Client: The target is a cupredoxin family protein from Rhizobiaceae: MLKQLWTTALALSLLSATALAHDHQHGVAPVQDEVMLGVPGDASDVSETVVISMKETPEGGMLFEPAIVSAKAGETLRLLLRNNGETDHEFILAGPEELEEHREMMKEFPDMHHEDANSIRLAPGSSGEIIWKFGQSGSIDFACLIPGHYEAGMHGRVDIGAK

The starting binder is a nanobody: QVQLQESGGGLVQAGGSLRLSCAVSGIEGIPRYMYWYRQAPGKQRELVAIISRSGNPNYADSAKGRFTISRDNTKNTVYLQMDNLKPEDTAVYYCNALRRGRQYWGQGTQVTVSS

This is the structural model for those sequences.
Amino acid sequence: MLKQLWTTALALSLLSATALAHDHQHGVAPVQDEVMLGVPGDASDVSETVVISMKETPEGGMLFEPAIVSAKAGETLRLLLRNNGETDHEFILAGPEELEEHREMMKEFPDMHHEDANSIRLAPGSSGEIIWKFGQSGSIDFACLIPGHYEAGMHGRVDIGAK
Amino acid sequence: QVQLQESGGGLVQAGGSLRLSCAVSGIEGIPRYMYWYRQAPGKQRELVAIISRSGNPNYADSAKGRFTISRDNTKNTVYLQMDNLKPEDTAVYYCNALRRGRQYWGQGTQVTVSS
């Protein structure tokens, strides 16, 4: 039985939603996400690899290290995620509405495995990568939304500066 | 004015196939997840399948191997291909999305599988 959720906030104004030109990919990229968040990147465009460790602390906290990553607008980074902890962790890079949608999915179905271009779940000792082309200047959050992990401190952000 | 509208249900013999569609209108952006649920008479609504924005599916055990969820973001439409249908698949099928803290449900489409 689905629970009724409290509404949060505010519609974000959309850019043109119609990138309907012929594309060999399935579907069109959301225009709003390209401007604010970015899009999956091409490995041949990577300018830098940033290693992000995922771990627990002796006090019971959980974190990404570093928790703040710098990028330039339009830059493609390889985010190399390493789970140096003893439990599963997740990295999802998304705007607030997508994070809320993922949080609600994880509340209902915490054991479903899910991969997407902007998210990865890693077992202890494993590594993976997300290649991402960042959008316009601003700040984009990342998090682990395995239940309890965000509240234990497992979140961060990418600060996107000018080109 | 978000609307989810299912179609493609109907009466089919056991072993047959149906394809359900859910057209989404009035929603801002593309939800990260689209869901198919079903509700048989006298039973609680249950998950059938989930699909992510990029098309990665997950299935409930009852659907694995027989059902395929897909989506076409250019049409803002999600599909459920149901093969090798059984009488126990008889239910009203609903599509669902969460967007901006709100749950959106279609009105449902009836699937009836006769033995």
């Amino acid at each position: 039985m689905l629970k009724q959720l409290w509404t949060t906030a505010l519609a974000l104004s959309l850019l043109s939603a119609t990138a309907l030109a012929h594309d060999h990919q399935h579907g069109v990229a959301p225009v709003q996400d390209e401007v604010m968040l970015g899009v999956p990147g091409d490995a041949s465009d990577v300018s830098e690899t940033v290693v992000i460790s995922m771990k627990e602390t002796p006090e019971g906290g959980m974190l990404f290290e570093p928790a703040i990553v710098s990028a330039k607008a339009g830059e493609t980074l390889r985010l190399l995620l390493r789970n140096n902890g003893e439990t599963d962790h997740e990295f999802i890079l998304a705007g607030p509405e997508e994070l809320e949608e993922h949080r609600e999915m994880m509340k209902e179905f915490p054991d479903m495995h899910h991969e997407d271009a902007n998210s990865i779940r890693l077992a202890p000792g494993s590594s993976g990568e997300i290649i991402w082309k960042f959008g316009q200047s601003g700040s984009i959050d990342f998090a682990c939304l395995i239940p309890g992990h965000y509240e234990a401190g497992m979140h961060g952000r990418v600060d996107i500066g000018a080109k | 004015q978000v609307q989810l509208q299912e179609s493609g249900g109907g009466l089919v013999q056991a072993g047959g196939s149906l394809r359900l569609s859910c057209a989404v209108s009035g929603i801002e952006g593309i939800p990260r997840y689209m869901y198919w649920y079903r509700q048989a008479p006298g039973k609680q609504r249950e998950l059938v399948a989930i699909i992510s924005r990029s098309g990665n599916p997950n299935y409930a055990d009852s659907a694995k191997g027989r059902f395929t969820i897909s989506r076409d973001n250019t049409k803002n439409t999600v599909y459920l291909q149901m093969d090798n249908l059984k009488p126990e698949d008889t239910a009203v099928y609903y599509c669902n999305a969460l967007r901006r803290g709100r749950q959106y449900w279609g009105q449902g489409t009836q699937v009836t599988v006769s033995s």

Where do they meet?

Consultant: On an acidic helical stretch of the target, including E97, E98, E101, H102 and M105, and the following loop, from F109 to N118. Numbering is sequential along each chain, not an antibody scheme. Every structure and outcome here is computed, and nothing is measured.

Client: In the binder's CDR1, R32 contacts target E98, E101, N118 and S119; in CDR2, S54 hydrogen-bonds to target D116. Does R32W+S54Y strengthen binding?

Consultant: No, predicted binding stays about the same, so neither is kept. W32 packs on target E34, E98 and E101, and Y54 on P40, D116 and A117. New packing may just offset lost salt bridges and hydrogen bonds.

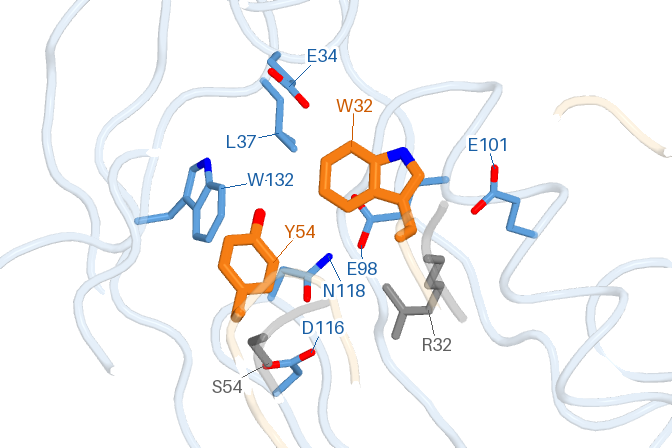
R32W+S54Y near target E98, E101 and D116, with old side chains gray, new ones orange and target residues blue. Throughout, dashed lines are the polar contacts of just the one model drawn; a bond that most other predictions lack is treated as absent in the text.

Client: Binder G29 has no steady contact, while R53 and CDR3's R99 form salt bridges with target E98 and E101, respectively. Is binding lost with G29F+R53S+R99Y?

Consultant: Yes, predicted binding declines sharply, and no reliable pose emerges. Removing two positive charges facing an acidic helix is a plausible cause.

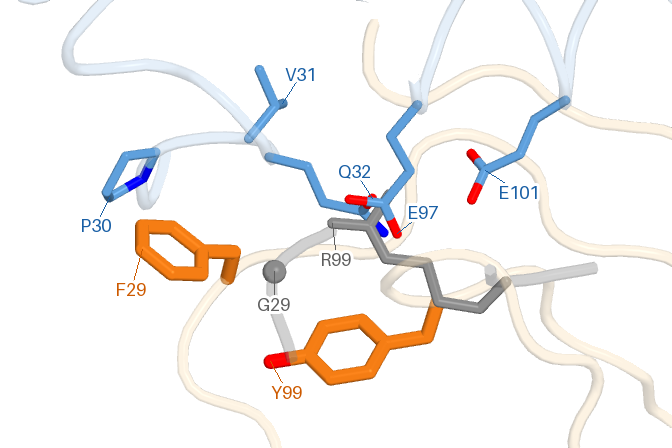
G29F and R99Y with target V31, E97 and E101.

Client: Binder S52, in CDR2, hydrogen-bonds to target D116. Is S52F better, worse or a tie?

Consultant: Worse, by prediction. F52 packs on target H114, but the D116 bond goes, and the shifted pose rearranges binder R32's contacts. The ring may fit poorly with these neighbours.

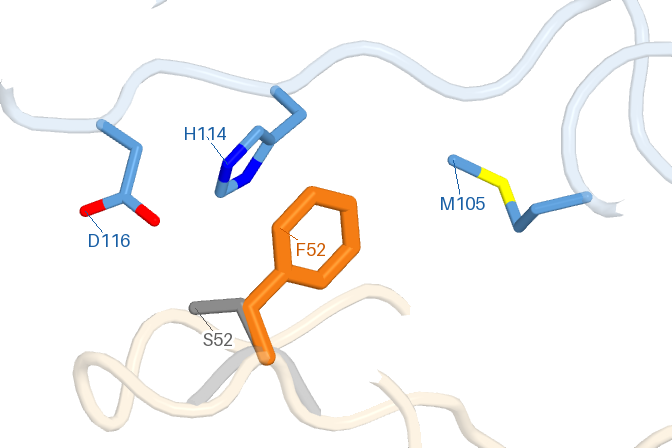
S52F with target M105, H114 and D116, the old binder overlaid on the new pose.

Client: Take binder R99 alone, with its bridge to target E101. Is the effect of R99H on affinity positive, negative or null?

Consultant: Strongly negative in the prediction, with no dependable pose. Histidine is shorter and mostly neutral, so the starting design probably relies on that bridge.

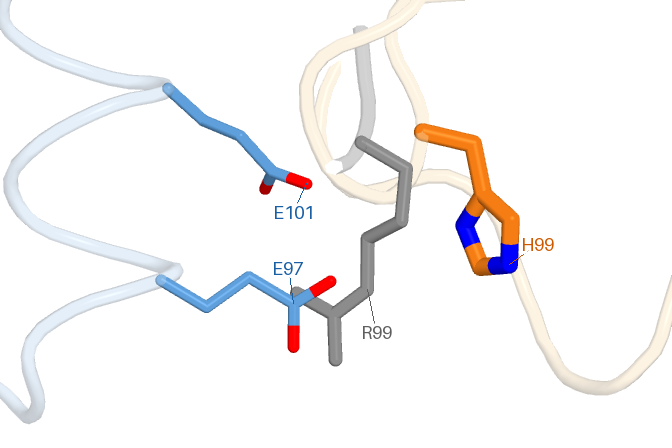
R99H with target E97 and E101.

Client: Binder N56, in CDR2, hydrogen-bonds to the backbone of target E115. Does N56R strengthen binding?

Consultant: No, predicted binding weakens. The pose shifts, yet R56 keeps the bond and packs on E115, so the contacts don't explain the decline.

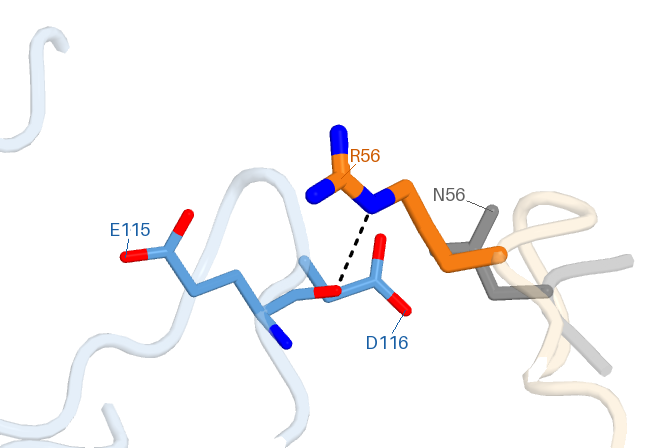
N56R with target E115 and D116.

Client: Binder R32 bridges to target E98, S52 bonds to D116, and CDR3's L98 packs on E101 and E104. Is binding lost with R32W+S52F+L98R?

Consultant: No, a gain is predicted, making this the best design so far. W32 packs on target E97, E98 and E101, F52 on M112, H114 and D116, and R98 forms a salt bridge with E108. S52F hurts alone, so the substitutions may suit one another in the shifted pose; none can take sole credit.

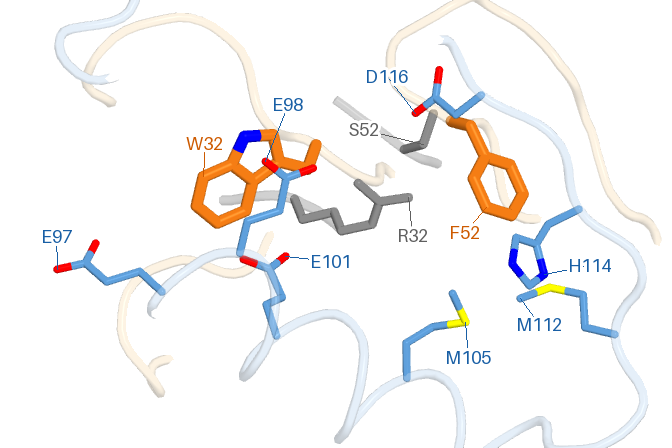
R32W and S52F with target E98, E101, M112 and H114.

Client: From there, binder W32 lies on the target's glutamates, CDR2's I50 packs on F109 and M112, and R98 pairs with E108. How does W32P+I50V+R98G rate?

Consultant: Far worse, as modelled. P32 packs only on target E98, V50 grazes F109, and the E108 bridge disappears. Three smaller side chains probably leave too little contact.

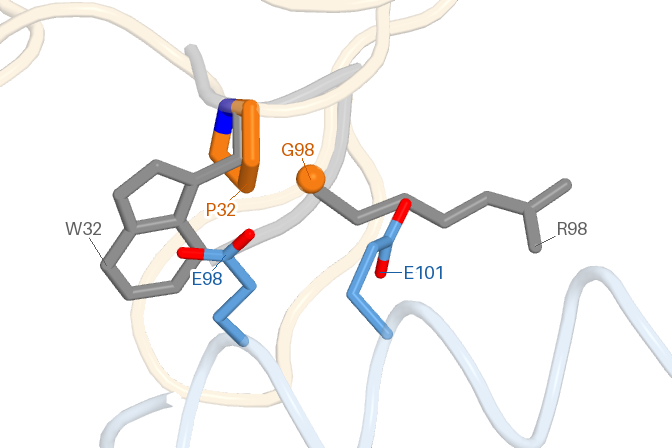
W32P and R98G with target E98 and E101, the old binder overlaid on the new pose.

Client: Binder G29 brushes target V31, and I50 rests on F109 and M112. What is the effect of G29L+I50F?

Consultant: Strongly negative for predicted affinity, without a convincing pose. Phenylalanine may crowd that hydrophobic patch, though G29L could also be responsible.

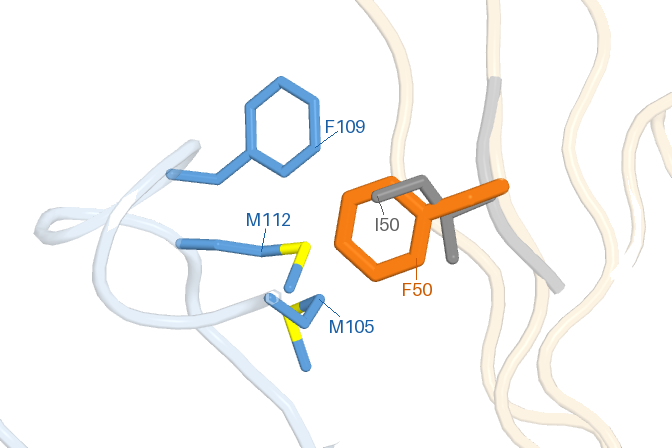
I50F with target M105, F109 and M112, the mutant overlaid on the earlier pose.

Client: Binder G55, in CDR2, makes no lasting target contact. Does G55R strengthen binding?

Consultant: No, computed binding gets weaker. R55 finds no partner, and binder S54 loses its backbone hydrogen bond to target D116. Replacing flexible glycine may disturb the loop around that serine.

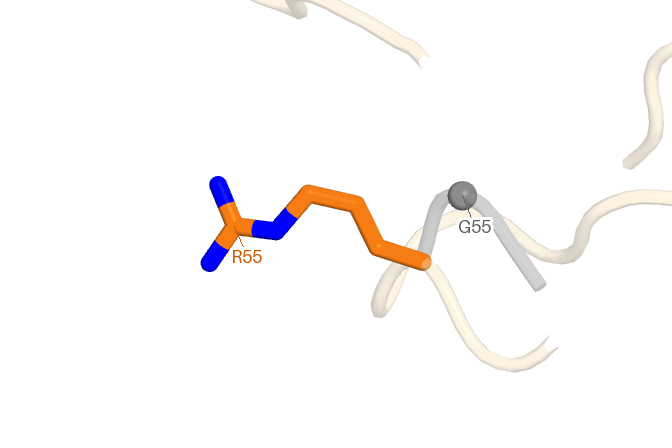
G55R, with no target residue close enough to draw.

Client: Binder S54 bonds to target D116 through both side chain and backbone, and G55 is free. Is binding lost with S54Y+G55R?

Consultant: No, predicted binding improves, and this becomes the best design so far. Y54 packs on target P40, D116, A117, N118 and W132 and keeps the backbone bond, while binder N56 adds another to D116. R55 only skims D116 and hurts alone, so the tyrosine's broad packing likely drives the gain, perhaps with its neighbour's help.

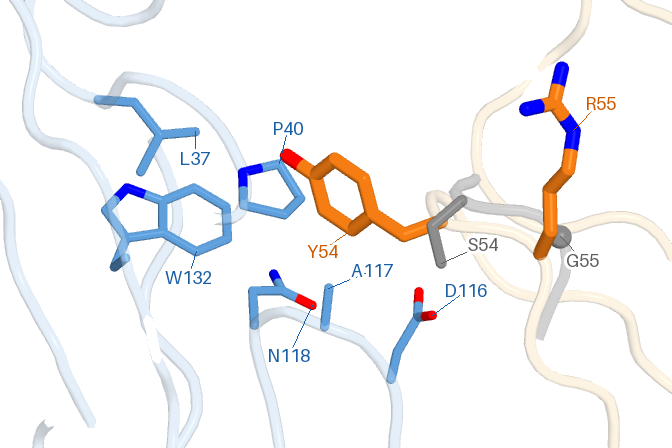
S54Y+G55R with target P40, D116 and W132, the old binder overlaid on the new pose.

Client: Binder Y33, in CDR1, packs on target E98, E101 and H102, hydrogen-bonding to the last two. Better, worse or tie for Y33D?

Consultant: Far worse, by prediction. D33 holds no steady contact. It gives up the ring and puts negative charge near glutamates, which probably repel it.

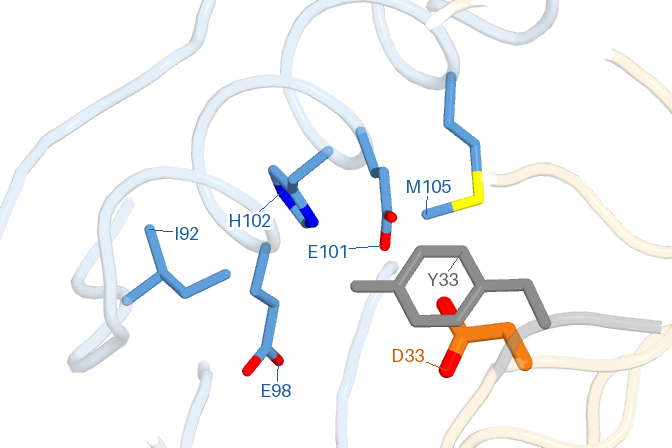
Y33D with target E98, E101 and H102.

Client: Besides Y33 on that helix, binder Y35 packs on target M105, and I50 on F109 and M112. What is the effect of Y33D+Y35K+I50V?

Consultant: Strongly negative, as computed. D33 and V50 make only glancing contacts, and K35 nothing steady. Y33D is very damaging by itself, so this says little about the other two.

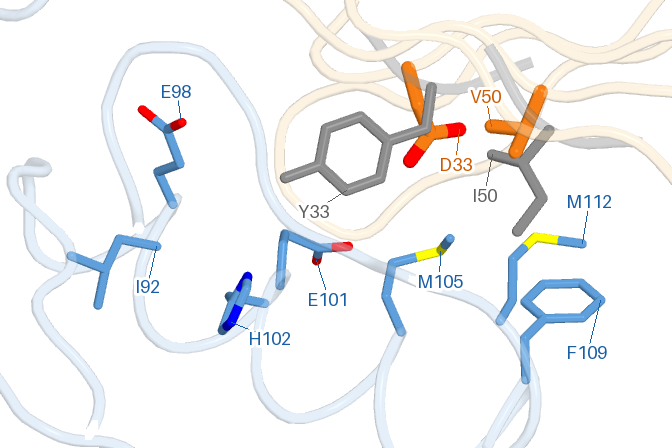
Y33D and I50V with target H102, M105, F109 and M112.

Client: Binder G29, in CDR1, currently has no steady partner. Does G29R strengthen binding?

Consultant: Yes, it strengthens predicted binding, giving a new best design so far. R29 forms salt bridges with target E97 and E101, and binder W32 gains a backbone bond to E101. As the only substitution, it earns the credit, probably by bringing positive charge within reach of both acids.

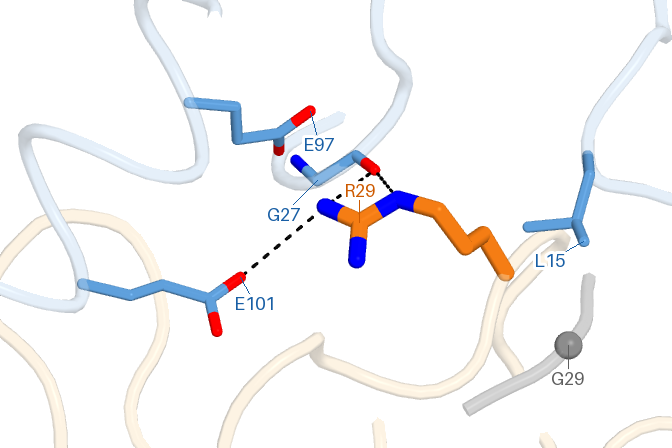
G29R with target E97 and E101, the old binder overlaid on the new pose.

Client: Binder W32 packs on target E98 and E101, R53 bridges to E34 and E98, and CDR2's N58 contacts M112 and the H113 backbone. Is binding lost with W32R+R53S+N58G?

Consultant: Yes, predicted binding falls steeply. R32 bridges to target E98, but S53 makes only hydrogen bonds, G58 hardly reaches M112, and binder R29 loses its E97 bridge. One new bridge apparently cannot cover those losses.

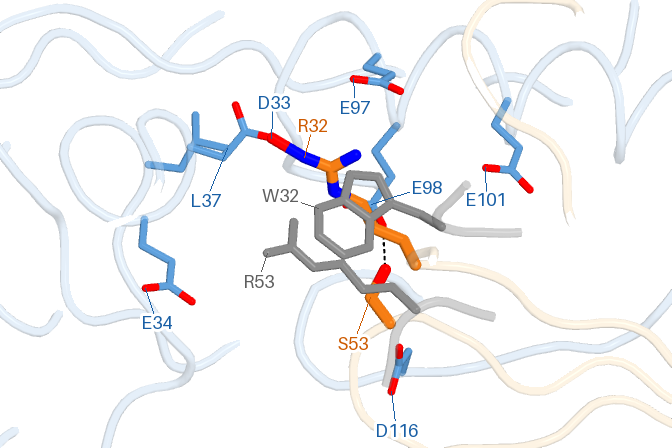
W32R and R53S with target E34, E98 and E101.

Client: Binder E28 grazes target V28, Y35 packs on M105, and R99 now lacks a steady partner. Where does E28M+Y35G+R99Q rank?

Consultant: Far worse in the prediction. None of the new residues holds a contact, and binder W32 and Y33 lose their backbone bonds to target E101. Removing the Y35 ring may unseat CDR1, but it isn't tested alone.

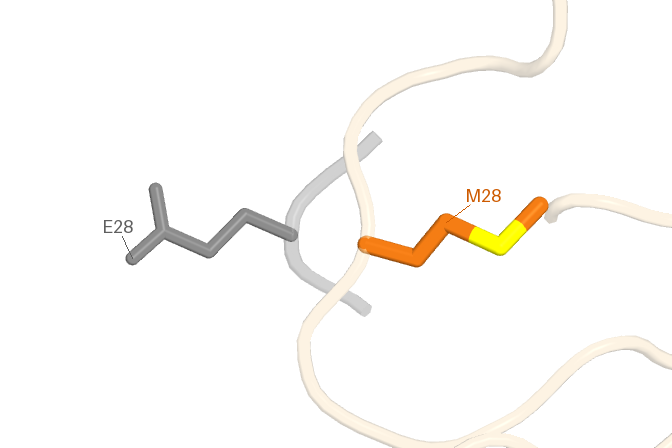
E28M, the old binder overlaid on the new pose, with no target residue close enough to draw.

Client: Binder P31, in CDR1, lightly touches target E101, and R99 remains unpaired. What is the effect of P31Y+R99E?

Consultant: Negative for predicted affinity. Y31 adds no real contact, E99 has none, and binder R53 trades its bridge to target E34 for one to D33. Reversing a charge near an acidic surface may cost something even without contact, as may losing proline's rigidity.

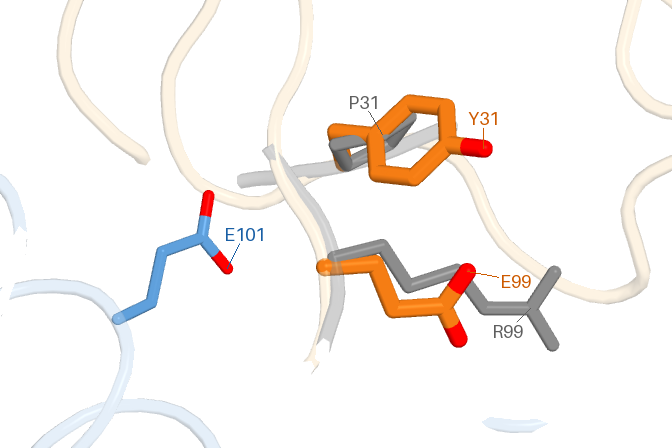
P31Y+R99E with target E101, the old binder overlaid on the new pose.

Client: Binder R100, in CDR3, just brushes target E97. Does R100S strengthen binding?

Consultant: No, expected binding is about the same, and R100 stays. S100 makes no steady contact, suggesting this position now contributes little.

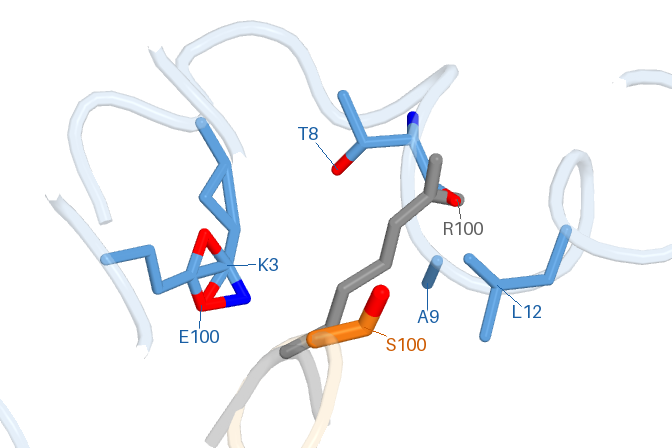
R100S with target K3, L12 and E100, the old binder overlaid on the new pose.

Client: Binder F52 packs on target M105, H114 and D116, Y54 spans P40 to W132, and R55 skims D116. Is binding lost with F52Q+Y54K+R55L?

Consultant: Yes, a large decline is predicted. Q52 packs only on target D116, K54 scarcely meets it, and L55 rests on D116 and A117. Flexible polar side chains probably cannot replace the two rings' packing.

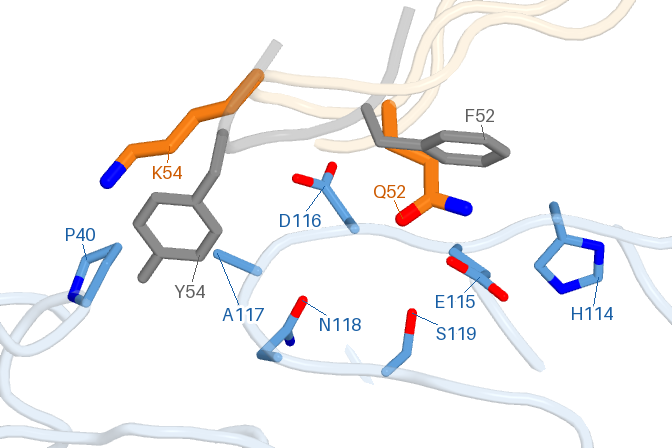
F52Q and Y54K with target P40, H114, D116 and N118.

Client: Which design is best overall?

Consultant: The one carrying G29R+R32W+S52F+S54Y+G55R+L98R, predicted to bind far better than the start, with a confidently modelled interface: QVQLQESGGGLVQAGGSLRLSCAVSGIERIPWYMYWYRQAPGKQRELVAIIFRYRNPNYADSAKGRFTISRDNTKNTVYLQMDNLKPEDTAVYYCNARRRGRQYWGQGTQVTVSS

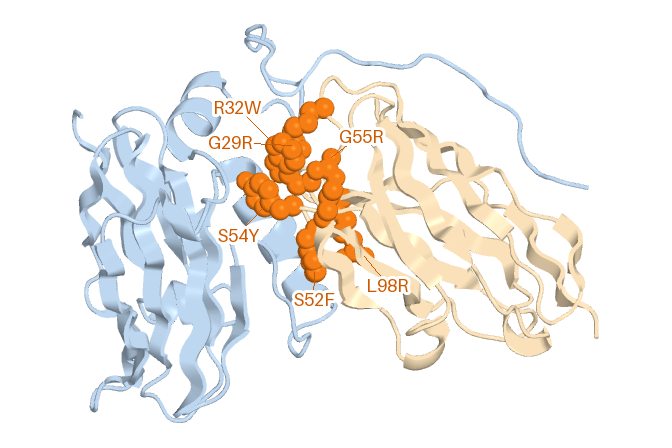
The final complex, target pale blue and binder pale orange, with side chains that differ from the start as orange spheres.

Client: What does this target want from a binder?

Consultant: The predictions favor arginines placed to reach its acids: binder R29 at target E97 and E101, R53 at E34 and E98, and R98 at E108. Charge alone seems insufficient, since N56R and G55R each lower predicted binding.

They also favor aromatic packing: binder W32, Y33 and Y35 along the target helix, F52 against M105 and H114, and Y54 against P40, N118 and W132. Binder I50 supplies a medium-sized hydrophobic side chain for target F109 and M112, while N56 and N58 hydrogen-bond to the target loop's backbone. Single substitutions support R29, Y33 and N56 most directly; much of the rest comes from combinations.

They disfavor aspartate at binder position 33, and combinations that shrink the interface rings, strip paired arginines or resize I50. Every mutant replacing R99 also fares worse, so it is safer retained, although it ends up without a steady contact.